Scientist: How does a small helical binder grip a surface made largely of polar side chains and exposed backbone, with only a few aromatic rings? Water already satisfies those polar groups, so the binder must replace the hydrogen bonds it displaces. The target is an AA1-like domain-containing protein from Eurotiales, and its partner is a 65-residue minibinder.

Target sequence: MQFTNTAALACALFSSIGLAAPRESAWGSVATVQLANDHSGANANVNIPVDGEKRSVQELWGHTAVAEHGLVFASSTQLTAFKQTTSCTFTKGDKVEATLNAQKTWASFGGVVDLCDAYIVCECDL

Starting binder: SRRREAELFLDNARQSVQQFREEGDGDERQFLQIQRNRLEEFREVFARDPELRRRAEEYEREIFQ

Colleague: The binder lays its first two helices across the target's strands and loops. Every structure and outcome we discuss is computed, and none is a measurement. Each step is compared with the parent, meaning the best design so far, and all swaps are in the binder.

Scientist: Is the S16Q/E23Q variant worse at binding than the starting design?

Colleague: Yes, it is predicted to be worse. On helix 1, Ser16 hydrogen-bonds to the target's Gln103 and Thr105, while Glu23 forms a salt bridge with its Lys104. In a shifted pose, the longer Gln16 bonds instead to the backbone of target Leu79 and Thr80. Neutral Gln23 gives up the salt bridge and bonds to the backbone of target Trp106. The new bonds apparently don't repay the losses, though neither swap can be blamed alone.

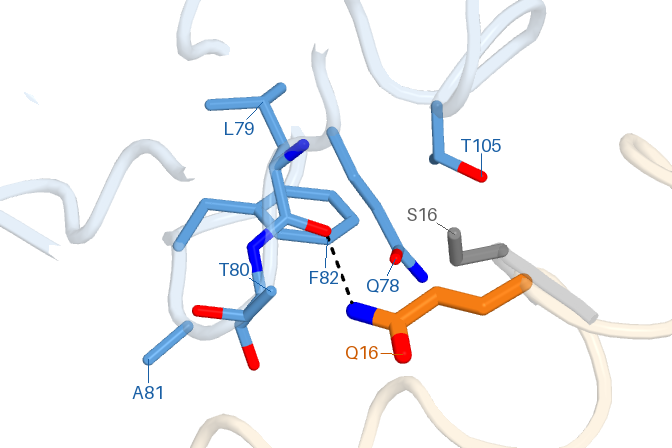
S16Q near target Thr80, Phe82 and Thr105, with the old binder overlaid on the new pose, the old side chain gray, the new one orange and target residues blue. Only one of the repeated predictions is pictured each time, with dashes for its possible hydrogen bonds; the discussion ignores those that don't recur across predictions.

Scientist: Could Q15E/Q19N give the binder a tighter hold on the target?

Colleague: No, the modelled hold is looser. In the parent's first helix, Gln15 rests against target Gln103, and Gln19 grazes that residue and neighboring Lys104. The variant sits differently, and neither replacement keeps a steady contact. The added negative charge, the shorter amide or both could be responsible.

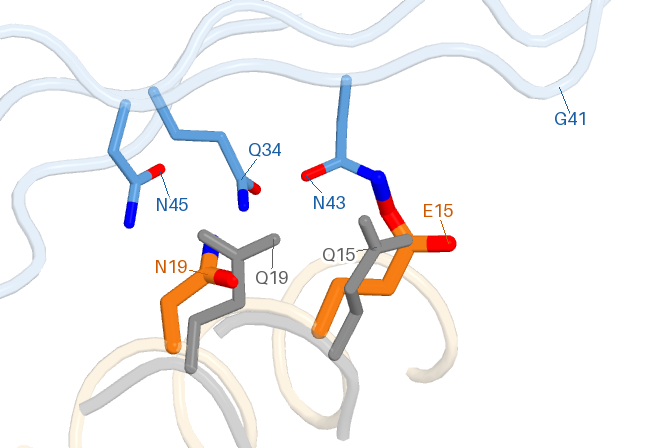
Q15E/Q19N with target Gln34, Asn43 and Asn45, the old binder overlaid on the new pose.

Scientist: What happens to affinity when Q35L is introduced?

Colleague: Predicted affinity falls sharply. Gln35, on helix 2, hydrogen-bonds to Gln78 in a target strand. Leucine has no polar group to do that, and the variant cannot be placed reliably. I infer that a hydrophobic side chain suits this polar spot poorly, whether or not that particular bond is essential.

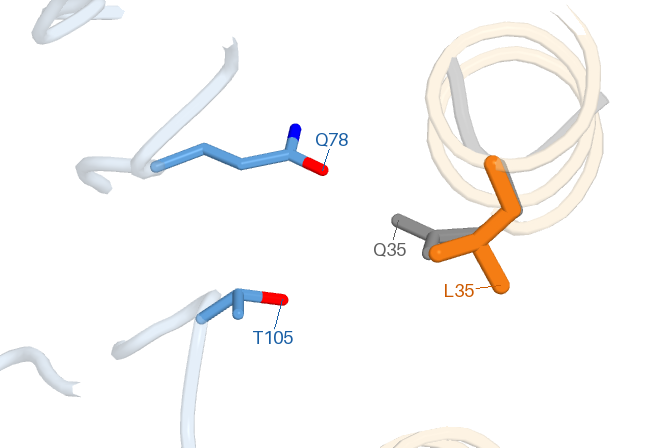
Q35L overlaid on the parent's pose, beside target Gln78 and Thr105.

Scientist: Does Q15I bind worse than the parent?

Colleague: Yes, far worse in the prediction. Gln15 lies against target Gln103, whereas the isoleucine variant has no dependable docking arrangement. Isoleucine is nonpolar and branches close to the backbone, so it may lack the reach and flexibility to lie along that loop residue.

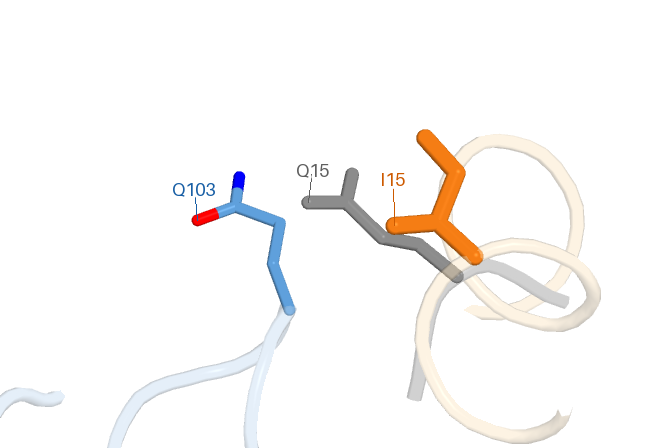
Q15I overlaid on the parent's pose, beside target Gln103.

Scientist: Could D27H/Q30F tighten the hold?

Colleague: No, a much looser hold is expected, with no clear bound position. Asp27 sits in a binder loop without a lasting target contact, and Gln30 on helix 2 only brushes the target's Gln34 and Asn43. A phenyl ring might crowd those amides, or the loop might miss its charge, but such sparse contacts don't settle it.

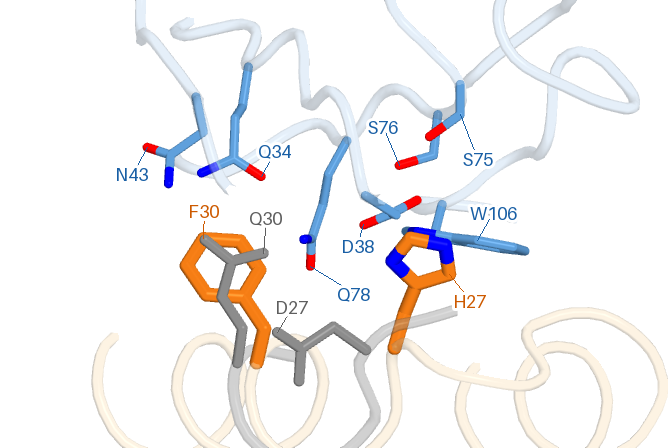
D27H/Q30F overlaid on the parent's pose, with target Gln34, Asp38, Asn43 and Trp106.

Scientist: What does E23Y do to affinity?

Colleague: Computed affinity drops steeply. Glu23 pairs with the positive charge of target Lys104, which tyrosine cannot do. Target Trp106 is nearby as a possible aromatic partner, yet no convincing complex emerges. That suggests an acidic side chain is more useful here than a ring.

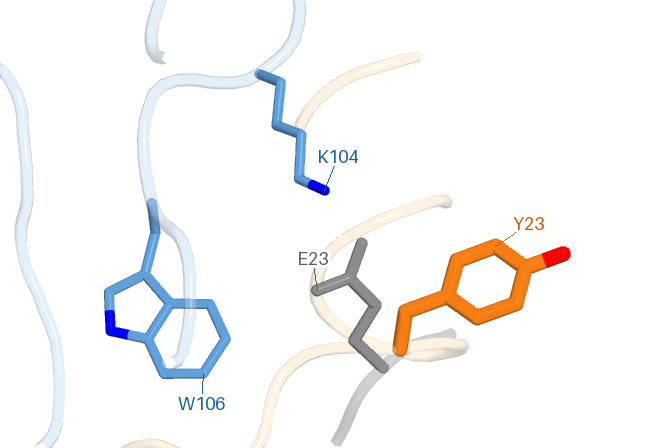
E23Y overlaid on the parent's pose, beside target Lys104 and Trp106.

Scientist: Is I34S/E41D a poorer binder than the parent?

Colleague: Yes, it is predicted to be much poorer, and its placement is uncertain. Both swaps are on helix 2. Ile34 nestles against target Gln78 and Thr80, while Glu41 hardly reaches target Ala20. Even polar residues offer carbon surfaces for packing, and little serine probably leaves these uncovered, although the shorter Asp41 could contribute too.

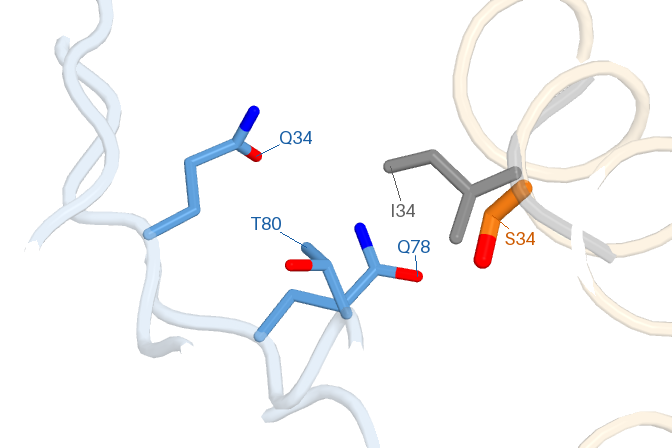
I34S overlaid on the parent's pose, with target Gln34, Gln78 and Thr80.

Scientist: Might Q15R/I63V give a firmer grip?

Colleague: Yes, the modelled grip is firmer, and this becomes the parent. Arg15 lies along target Gln103 as glutamine does, plausibly because it is also long, flexible and polar at the tip. Position 63, on helix 3, has no steady target contact with either side chain. Elsewhere, binder Gln19 settles against target Lys104, and binder Val45 leaves target Leu19. Arg15 is the likelier contributor, but the two swaps aren't separated.

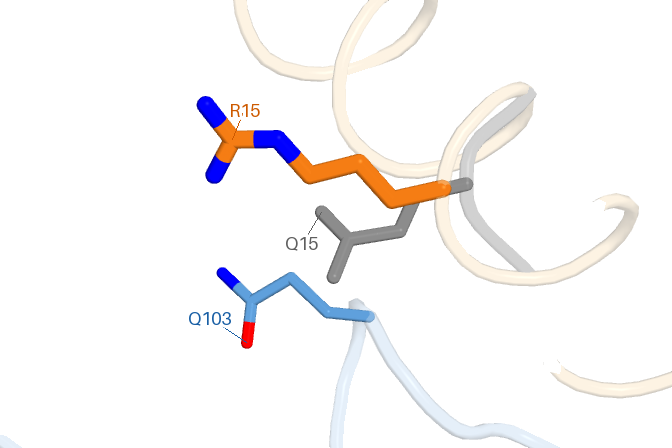
Q15R beside target Gln103.

Scientist: What happens to affinity with E23Q in this parent?

Colleague: It is predicted to fall a long way. Here Glu23 both forms the salt bridge with target Lys104 and leans on target Trp106, while the glutamine variant finds no trustworthy pose. Glutamine is nearly the same size and shape, so the missing charge is the natural suspect.

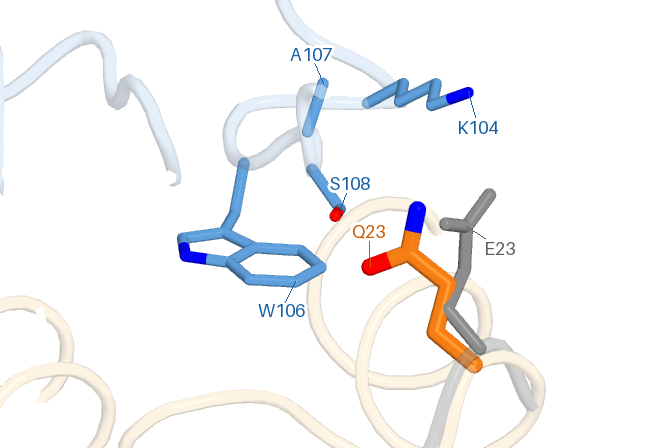
E23Q overlaid on the parent's pose, with target Lys104, Trp106 and Ser108.

Scientist: Is A6G/G26S worse at binding than the parent?

Colleague: Yes, far worse as computed. Position 6 on helix 1 makes no steady target contact before or after. In the binder's loop, Gly26 skims target Trp106, whereas Ser26 meets target Asp38 in a shifted pose. Glycine tends to destabilize helices but allows turns that other residues resist, so either swap might disturb the binder's own shape.

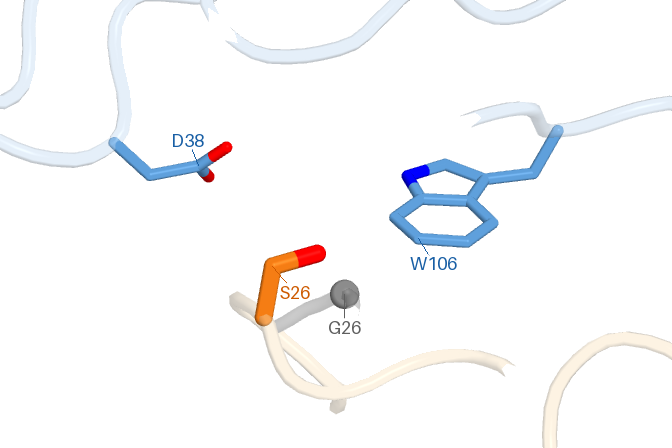
G26S with target Asp38 and Trp106.

Scientist: Could Q19N alone strengthen the hold?

Colleague: Yes, a stronger hold is predicted, and the swap is carried forward. Gln19 rests on target Lys104, while Asn19 hydrogen-bonds to the backbone of target Gln103. Being one methylene shorter seems to put the amide where that loop can use it. This casts suspicion on Glu15 in the earlier Q15E/Q19N pair, though the parent differs too.

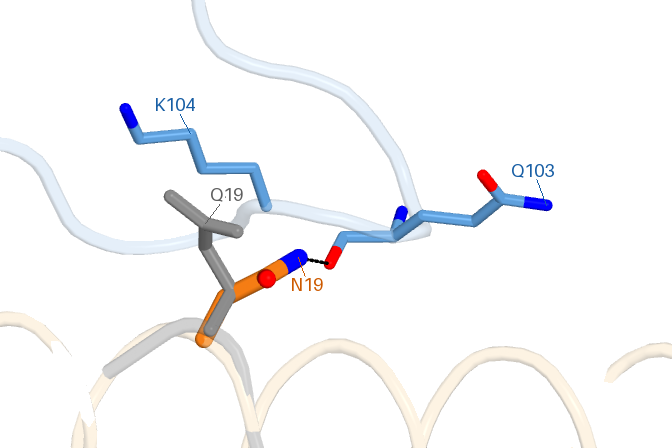
Q19N beside target Gln103 and Lys104.

Scientist: How does affinity respond to S16H/F20Y?

Colleague: Expected affinity falls greatly, and no bound arrangement is credible. Ser16 sits close enough for its backbone to bond with that of target Gln103, and it also hydrogen-bonds to target Thr105. Further along helix 1, Phe20 presses against target Trp106. Histidine may be too bulky for so close an approach, and tyrosine's hydroxyl may lack a partner. This step can't distinguish the two.

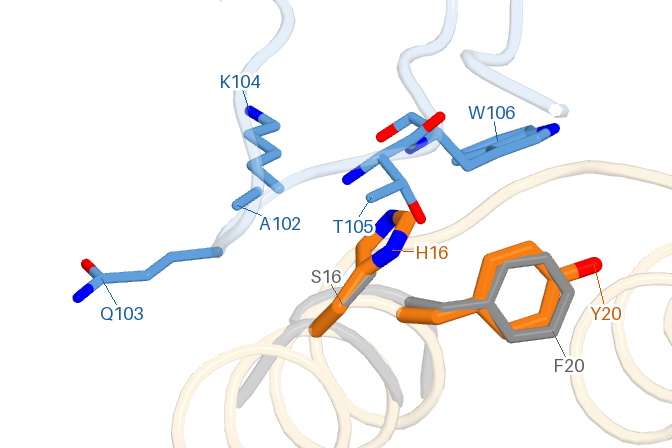
S16H/F20Y overlaid on the parent's pose, with target Gln103, Thr105 and Trp106.

Scientist: Does F42D bind less well than the parent?

Colleague: No, it is predicted to bind better, so it becomes the parent. Neither Phe42 nor Asp42, on helix 2, touches the target steadily, but the pose shifts. Binder Glu5 now meets target Lys83 and Gln84, bonding to the latter's backbone. Meanwhile, binder Ser16 loses its packing against target Thr105, and binder Ile34 and Gln35 lose, respectively, their packing and hydrogen bond with target Gln78. The benefit looks indirect, and the contacts don't explain why aspartate produces it.

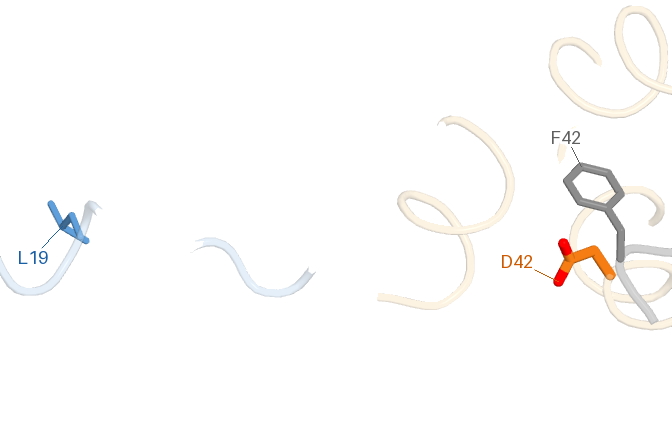
F42D with target Leu19.

Scientist: Could Q30M/Q35V make the binder hold more tightly?

Colleague: No, the computed hold is far looser, without a reliable pose. In this parent, Gln30 lightly touches the target's Gln34, Asn43 and Gln78, and Gln35 just reaches its Gln78 and Thr105. Both swaps put hydrophobic side chains beside polar groups, which may hinder hydration while offering little in return.

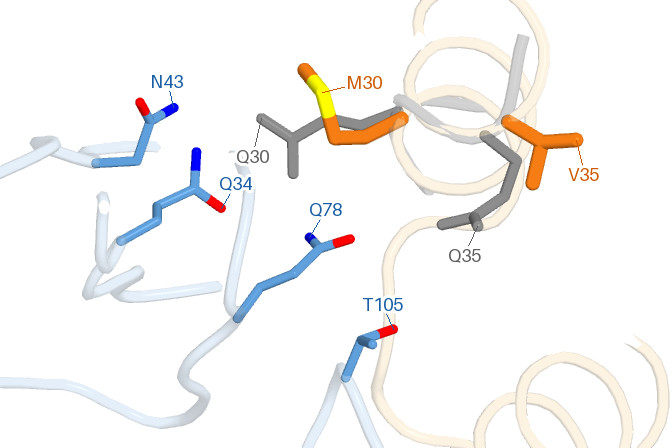
Q30M/Q35V overlaid on the parent's pose, with target Gln34, Asn43, Gln78 and Thr105.

Scientist: What happens to affinity with just Q30M?

Colleague: Predicted affinity again falls sharply, so this swap is damaging even without Val35. Gln30 has only glancing contacts with the target's amides, yet the methionine variant has no well-defined placement. Together with the earlier variant containing Phe30, this suggests that the position needs a polar side chain.

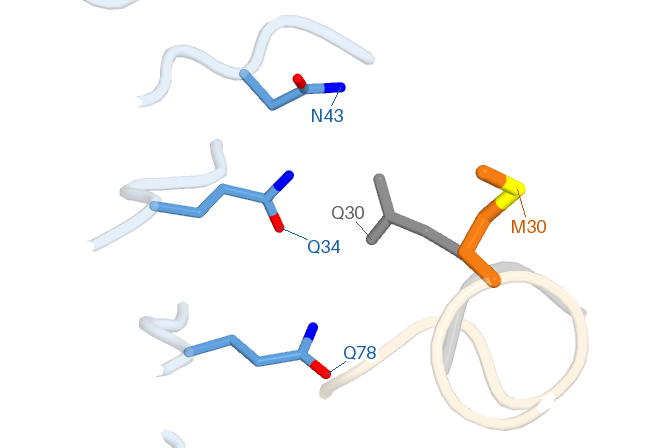
Q30M overlaid on the parent's pose, with target Gln34, Asn43 and Gln78.

Scientist: Is E23Q worse at binding when made in the current parent?

Colleague: Yes, it is predicted to be far worse, with its docking left in doubt. Glu23 still lies against target Trp106, but this parent shows no salt bridge to target Lys104. Losing that bridge therefore can't be the whole explanation. The charge may act over a longer range or within the binder, and the contacts don't say which.

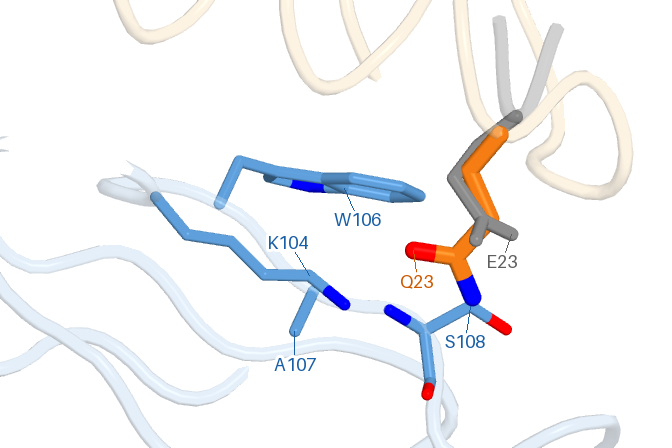
E23Q with target Lys104, Trp106 and Ser108.

Scientist: Which design comes out best overall?

Colleague: The one carrying Q15R/Q19N/F42D/I63V. It is predicted to bind far better than the start, and its interface is modelled with confidence.

Final binder: SRRREAELFLDNARRSVQNFREEGDGDERQFLQIQRNRLEEDREVFARDPELRRRAEEYEREVFQ

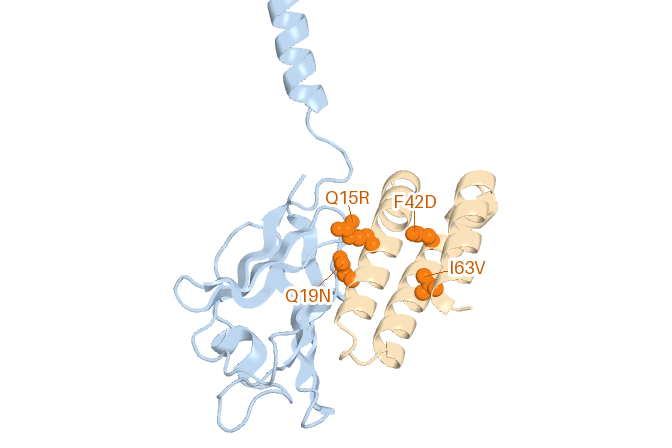
The whole final complex, with the target pale blue, the binder pale orange and the Q15R/Q19N/F42D/I63V side chains as orange spheres.

Scientist: So what does this target want from a binder?

Colleague: The predictions favor a first helix whose compact polar residues hydrogen-bond to the target's loops: Asn12 to Gln84 and Gln103, Ser16 to Gln103 and Thr105, and Asn19 to the Gln103 backbone. A long, flexible side chain such as Arg15 lies alongside. Near the binder's N-terminus, Glu5, Leu8 and Phe9 gather around target Gln84, and Arg4 meets target Glu24. Further along, binder Phe20, Phe31 and Glu23 surround target Trp106, while binder Ile34 covers target Thr80.

They also favor keeping the binder's negative charge at 23 and its glutamines at 30 and 35, and they prefer aspartate to phenylalanine at 42. Single swaps argue against glutamine or tyrosine at 23, isoleucine at 15, methionine at 30 and leucine at 35. Paired swaps warn, less certainly, against enlarging Ser16, shrinking Ile34 or changing Ala6 and Gly26. Above all, the predictions favor keeping the interface's edges polar, even where a side chain seems hardly to touch the target.